# Designing a minibinder against anti-sigma F factor

This site on anti-sigma F factor, from Bacillota, poses a mixed chemical problem. Phenylalanine and leucine side chains lie among glutamates, arginines and a lysine, so a binder has to cover oily surface while accommodating charges of both signs.

The target sequence is: MKTNQINLTFSSIPENVGITRLLIASVGAQLDLPLNDIEELKVAVSEAVSNAIIHGYQNNPHHIVYLDLDISNNTLKIIVTDEGCGIPNIEQAMQPAYSTDPERMGLGFVFMQSFMDELQVESTLEVGTTVTMIKHLKQTPISSH

The starting binder, 63 residues long, is: PPTLEELPKLAVETSRAVDLGRSPAEMEALFARLRRFIRESPLGDHLQYMLDDFQRRYAEVMQ

The predicted pose of the binder on its target:
């Protein structure tokens, strides 16, 4: 059984998407996840962070993205939060056909839905957006060490 | 025509190949598959952004 908690804040610049990929790779390795699962997590989190920067903050580099990662109860929970413009119609924004523009969020949500066991999006106009991604981990042998 | 079920798998495969620094021939095969999605899908603009990002990352890995 493994437990961990990581809380990050970082500037809303594209370079920090790469930093989050490195964090996810490190966490996935610590959890002994299959390499394919690690790649799926990296893509999902990259899309969530990119949505915060591109949609939430409209590529303004002077804002903060929040990433919270919790490992407990054989579950990996990743929360990406922005304080940007929010999403007026979440149900519509989560439809794949809605996103024919890189500033739209729909295709990113397709990747998150495909790779995560659970996805929750909460958003309020002029307050921001919180994306919660949950992956249930495979049961690992309990070690007495 | 490519489907939305294929696209997540291709994105993962391409991301992994970039990070592993696969050969240029292997990468071009993956990029060609993404370009097909771009030509044949109403999601083309987002996919172009994704392809451009993969190509930029691959160039960095191979330097």
């Amino acid at each position: 059984m493994k437990t961990n908690q990581i809380n990050l804040t970082f500037s809303s610049i594209p370079e920090n998407v790469g930093i989050t990929r490195l964090l996810i790779a490190s966490v996935g390795a610590q959890l002994d996840l299959p390499l394919n699962d690690i790649e799926e997590l990296k893509v999902a989190v990259s899309e969530a962070v990119s949505n915060a920067i591109i949609h939430g903050y409209q590529n303004n580099p002077h804002h903060i993205v929040y990433l919270d990662l919790d490992i407990s109860n054989n579950t990996l929970k990743i929360i990406v939060t922005d304080e940007g413009c929010g999403i007026p119609n979440i149900e519509q924004a989560m439809q794949p056909a809605y996103s024919t523009d890189p500033e739209r969020m729909g295709l990113g949500f397709v990747f998150m839905q495909s790779f995560m066991d659970e996805l929750q999006v909460e958003s309020t106009l002029e307050v921001g957006t919180t994306v919660t991604m949950i992956k249930h981990l495979k049961q690992t042998p309990i070690s007495s060490h | 025509p490519p489907t939305l079920e294929e696209l997540p798998k291709l994105a993962v495969e391409t991301s992994r190949a970039v990070d592993l620094g696969r050969s240029p021939a292997e990468m071009e095969a993956l990029f060609a598959r993404l370009r097909r999605f771009i030509r044949e899908s109403p999601l083309g603009d987002h996919l172009q952004y994704m392809l451009d990002d993969f190509q930029r990352r691959y160039a960095e890995v191979m330097q």

All structures and binding effects here are computed, not measured. Each mutant is made from and compared with the template, meaning the best design so far. Changes always refer to binder residues.

## Side chains along helices 1 and 3

Is it true that V12R changes binding very little? Yes, by prediction, so the template stays. Like valine, arginine rests against the target's E40 and F115. It adds a salt bridge to E40, and binder R16 gains a hydrogen bond to target N36. The cost of shedding water may cancel these polar gains.

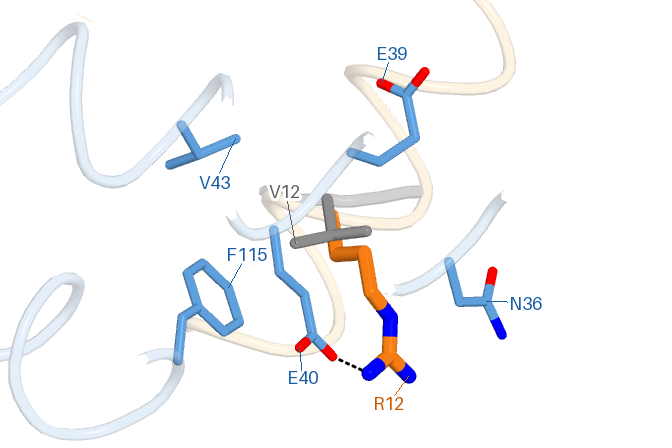
V12R beside target N36, E39, E40, V43 and F115, with the old side chain gray, the new one orange and target residues blue. Dashes in these pictures mark polar contacts in a single prediction; a bond that most other predictions lack is treated as absent in the text.

Does binding go down after M50K? No, it is predicted to stay level, and methionine is kept. This helix 3 position trades packing against target F111 for a salt bridge with target E47, while binder V12 picks up target V43. The exchange appears roughly even.

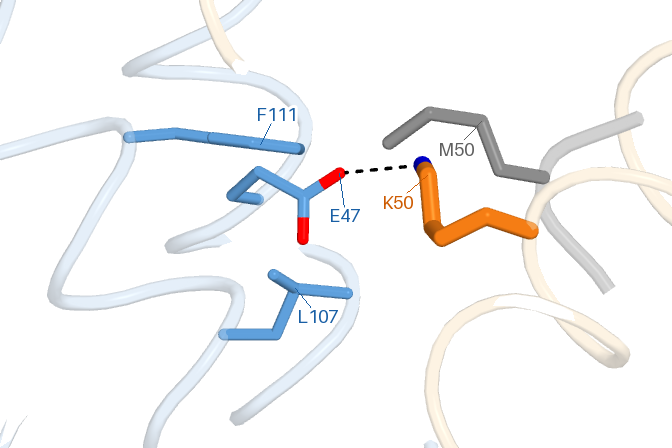
M50K with target E47, L107 and F111.

How does D19P compare with the template? It is predicted to underperform badly. The aspartate pairs with target K42, despite lying near the like-charged target E39. The mutant cannot be placed reliably on the target, perhaps because proline both removes the salt bridge and distorts helix 1.

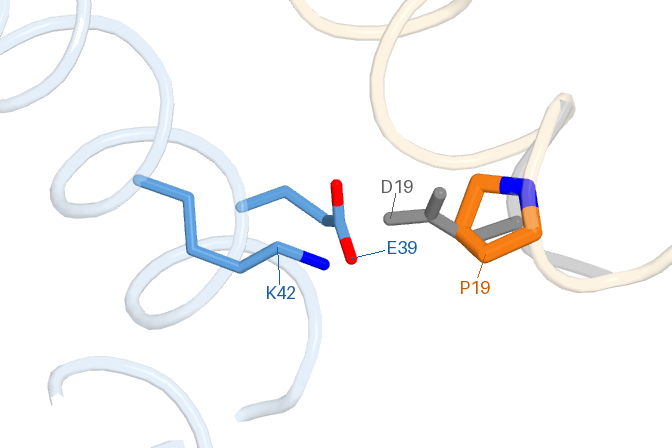
D19P laid onto the template's pose, with target E39 and K42.

What is the expected outcome of A11V? Binding likely improves, and this mutant becomes the template. Alanine touches target F111, whereas valine also reaches target V43. Its extra methyl groups plausibly fill a nonpolar gap beside helix 1.

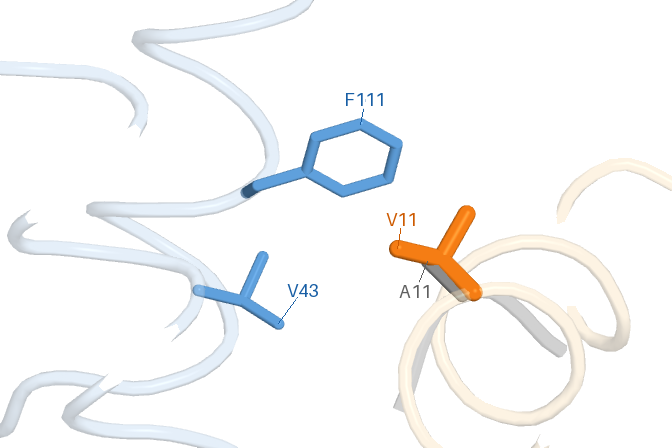
A11V with target V43 and F111.

If we swap in S15H, does the binder hold on any differently? Yes, its modelled hold weakens. Serine only grazes target E39 and V43. Histidine presses against V43, and binder L43 loses contact with target L107, suggesting that the bulky ring nudges the binder out of position.

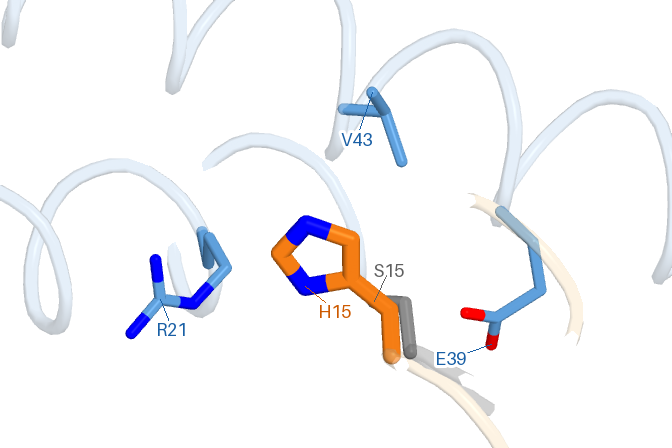
S15H with target R21, E39 and V43.

## The surface facing target R104 and L107

Does L43I gain or lose affinity? Neither: predicted affinity is conserved, and leucine stays. Both isomers let this loop position lie against target A97 and L107, so the branching seems unimportant. Binder R16 loses its contact with target L35 at no evident cost.

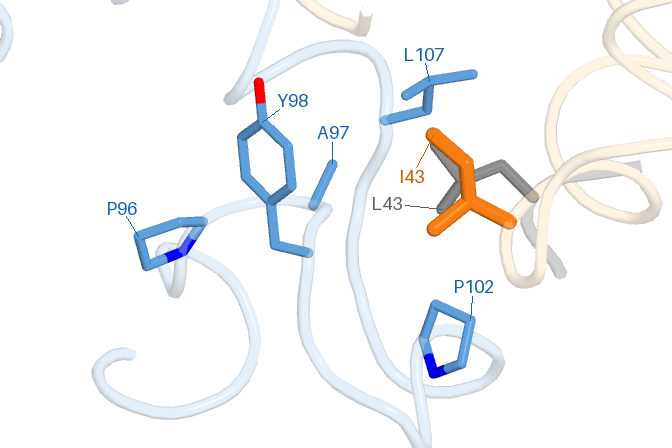
L43I with target P96, A97, Y98, P102 and L107.

Is it true that Y49D makes little difference? No, predicted binding improves, and the change is carried forward. Tyrosine on helix 3 leans on target I54, while aspartate forms a salt bridge with R104 in a target loop. Binder L4 also gains contact with target Y98. Either the new contacts or the removal of a bulky ring could explain the benefit.

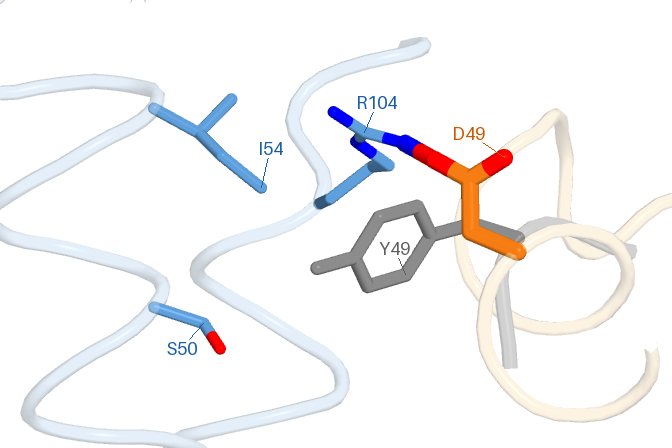
Y49D with target S50, I54 and R104.

Does binding drop when L7I and D45A come together? No, it is predicted to rise, and both enter the template. Isoleucine keeps leucine's contact with target F111. Aspartate 45 only brushes target R104, and alanine makes no lasting contact in this model. Binder L4 and L43 lose target Y98 and A97, respectively. These contacts do not explain the gain, and neither change can be credited alone.

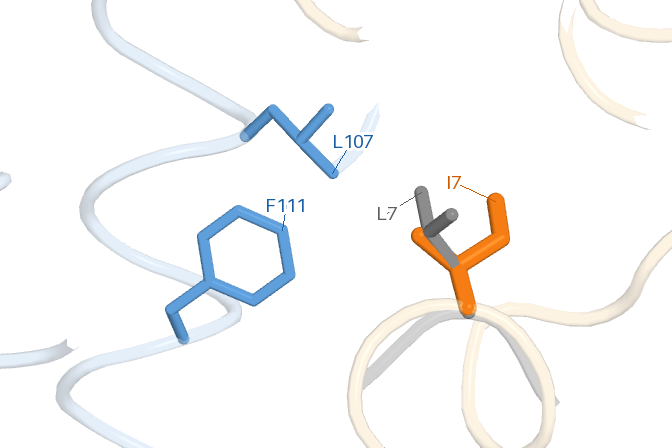
L7I with target L107 and F111.

How does S15N with H46E measure up to the template? The model has it underperforming. Asparagine gives up the hydrogen bond that serine now makes to target E39 and touches target V43 instead. Histidine 46 hydrogen-bonds to target E47 and the backbone of target R104. Glutamate loses both bonds, though it stays against target L107 and bonds to its backbone. Binder R16 also loses contacts. An acid near E47 may be unwelcome, but either change could be responsible.

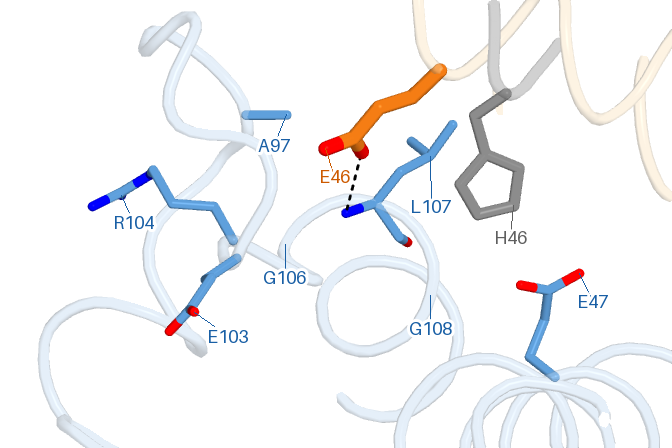
H46E with target E47, A97, E103, R104, G106, L107 and G108.

What should we expect from L47W? Predicted binding is severely impaired. Both side chains meet target L107, yet over on helix 1, binder R16 loses target L35 and a backbone hydrogen bond to target E39. The large indole may crowd the interface enough to tilt the binder.

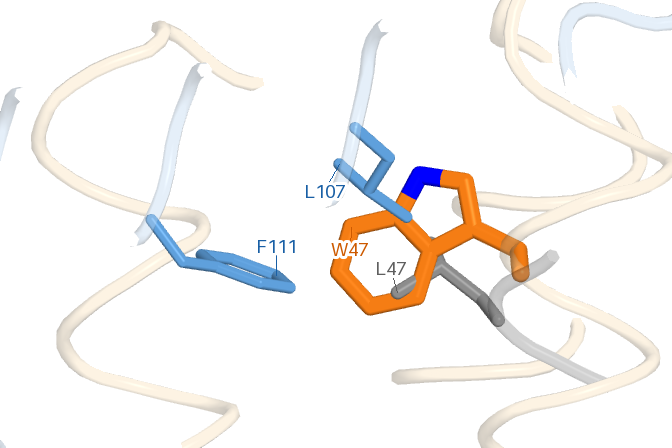
L47W with target L107 and F111.

## The target's arginines and the middle of helix 1

Does the binder hold on differently with R57K? Yes, its computed hold is far weaker. Arginine on helix 3 lies against target R21 despite their shared charge, as flat guanidinium groups can. Lysine keeps the repulsion without the packing, which may explain the loss. Binder S15 and D19 now engage R21, while binder V11 leaves target V43.

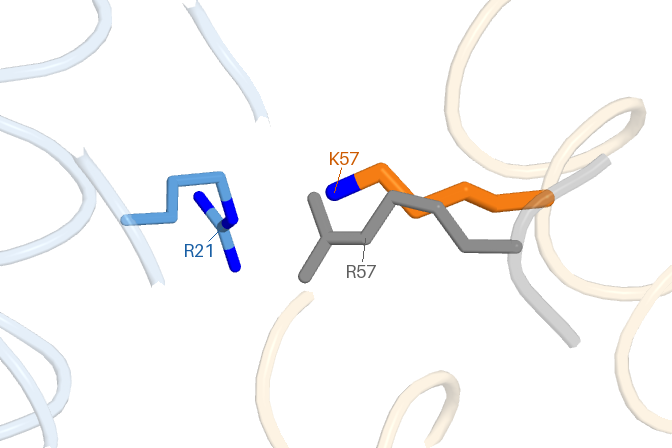
R57K with target R21.

Is affinity gained or lost with D49G? Neither, according to the prediction, so aspartate remains. Glycine drops the salt bridge with target R104 and offers no stable contact in return. This suggests that Y49D owes more to removing tyrosine than to adding a charge.

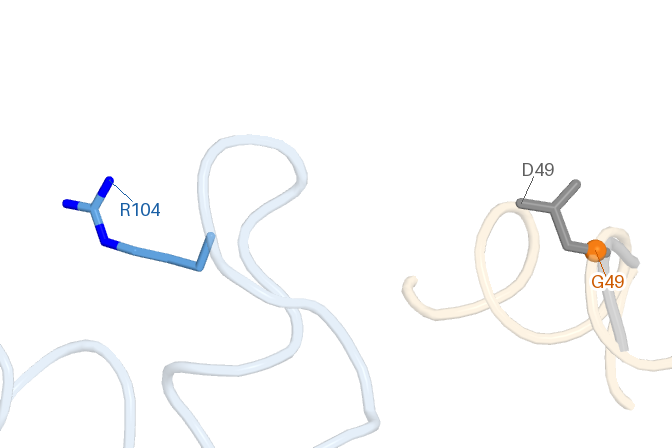
D49G with target R104.

Is it true that V12N hardly affects binding? No, predicted binding deteriorates sharply. Asparagine keeps target F115, trades target E40 for E39 and hydrogen-bonds to target N36, but binder V11 and R16 lose target V43 and L35, respectively. Valine and the tolerated arginine both offer hydrocarbon surface, which a short amide probably cannot replace.

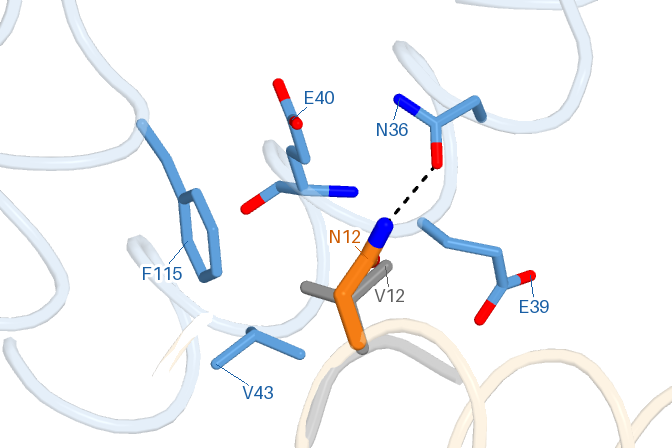
V12N with target N36, E39, E40, V43 and F115.

Does binding fall after R57Q? Yes, steeply, in the model. Glutamine removes the charge repulsion but scarcely reaches target R21, and binder R16 loses its backbone hydrogen bond to target E39. Since lysine also fares badly, arginine's reach and flat end seem to matter more than charge.

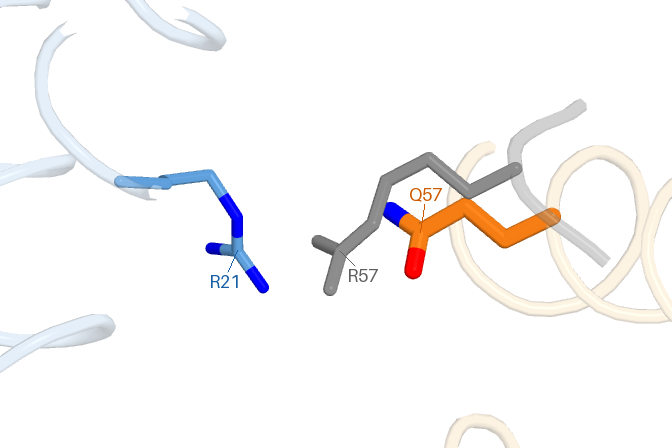
R57Q with target R21.

How does V11D fare against the template? It is predicted to do far worse. Valine sits against target V43 and F111, while the mutant yields no trustworthy bound arrangement. Burying a carboxylate between those nonpolar side chains is presumably too costly.

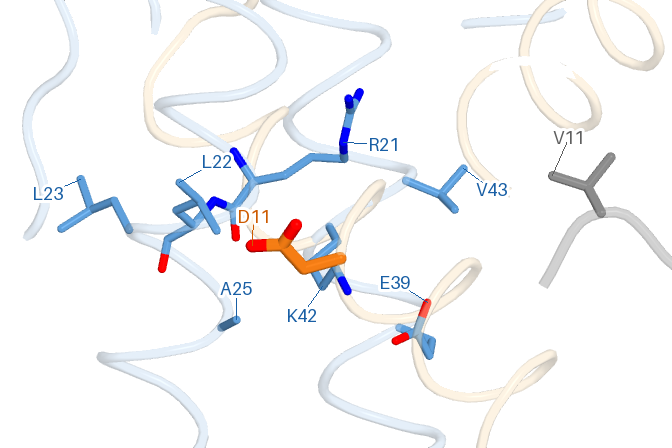
V11D laid onto the template's pose, with target R21, L22, L23, A25, E39, K42 and V43.

## The charged rim and the neighbouring nonpolar patch

What outcome is expected for R16L? Binding is likely improved, and this mutant becomes the template. Arginine touches target L35 and E39, with a backbone hydrogen bond to the latter. Leucine keeps only the packing against E39. The contacts do not account for the gain, though a less flexible side chain may cost less to hold in place.

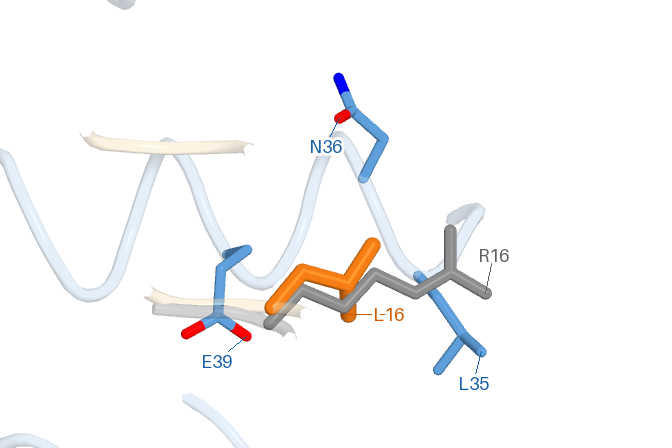
R16L with target L35, N36 and E39.

If S15E and A45P go in together, does the hold change? Yes, it is predicted to loosen. Glutamate forms salt bridges with target R21 and K42 and touches target V43, but replaces serine's hydrogen bond to target E39 with a close like charge. Alanine 45 rests on target R104 in this template, whereas proline only skims it. Binder R57 also nears the like-charged K42, and binder V12 loses E39. Repulsion may outweigh the new bridges, though proline's share cannot be separated.

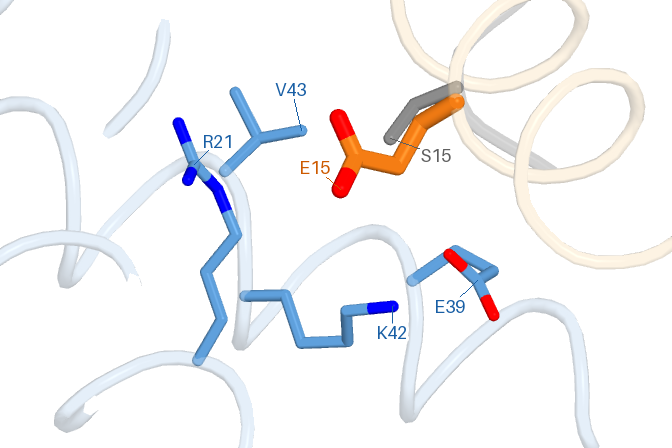
S15E with target R21, E39, K42 and V43.

Does D53P gain or lose affinity? It loses a great deal of predicted affinity. Aspartate makes only glancing contact with target R21, and proline makes none that persists. However, binder R57 no longer lies against R21, which now pairs with binder D19. Proline probably bends helix 3 one turn before R57.

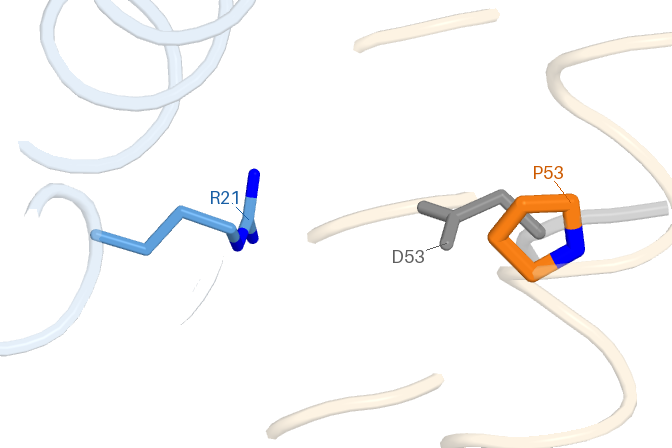
D53P with target R21.

Is it true that I7M with A45L leaves binding much the same? No, modelled binding deteriorates greatly. Methionine keeps target F111 and adds target L107, while leucine 45 gives up alanine's contact with target R104 and just grazes target P102. Either longer side chain might fit poorly, and this pair does not reveal which.

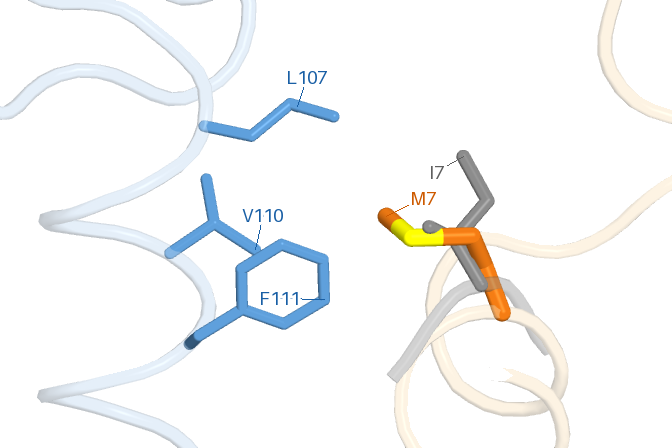
I7M with target L107, V110 and F111.

## The whole interface

The best design of the series carries L7I, A11V, R16L, D45A and Y49D. It is predicted to bind far better than the start, with a confidently modelled interface.

Its sequence is: PPTLEEIPKLVVETSLAVDLGRSPAEMEALFARLRRFIRESPLGAHLQDMLDDFQRRYAEVMQ

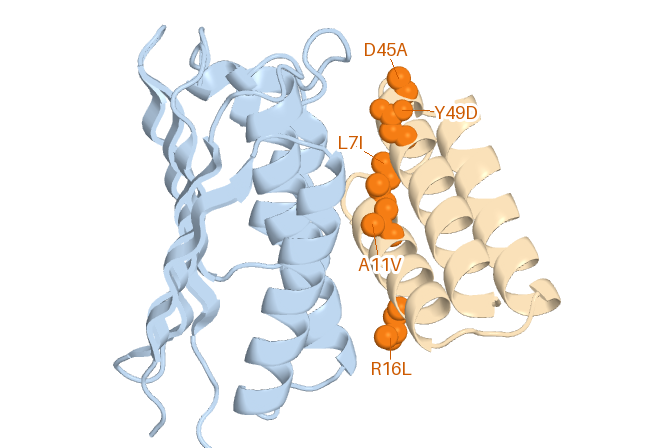
The final complex, with the target pale blue, the binder pale orange and side chains that differ from the start as orange spheres.

The predictions favor a snug nonpolar core. Binder I7, P8, V11 and M50 gather around target F111, binder P8 and V12 cover target F115, and binder L43 and L47 meet target L107. Position 11 does best with valine, which also reaches target V43. Position 12 appears to need hydrocarbon surface, and position 47 prefers leucine to tryptophan. Position 43 tolerates isoleucine, and position 50 tolerates lysine.

Around that core, the favored design has a small serine at 15 bonding to target E39, aspartate at 19 pairing with target K42, and histidine at 46 linking target E47 and R104. Position 57 favors arginine against target R21, with neither lysine nor glutamine a substitute. Leucine outranks arginine at 16, and position 49 seems to call for a small side chain, charged or not.

The predictions argue against proline within the helices at 19 or 53, an acid at 11, a short amide at 12, and added bulk at 15 or 47. They also give little reason to chase salt bridges for their own sake, since fit appears to count for more at this site.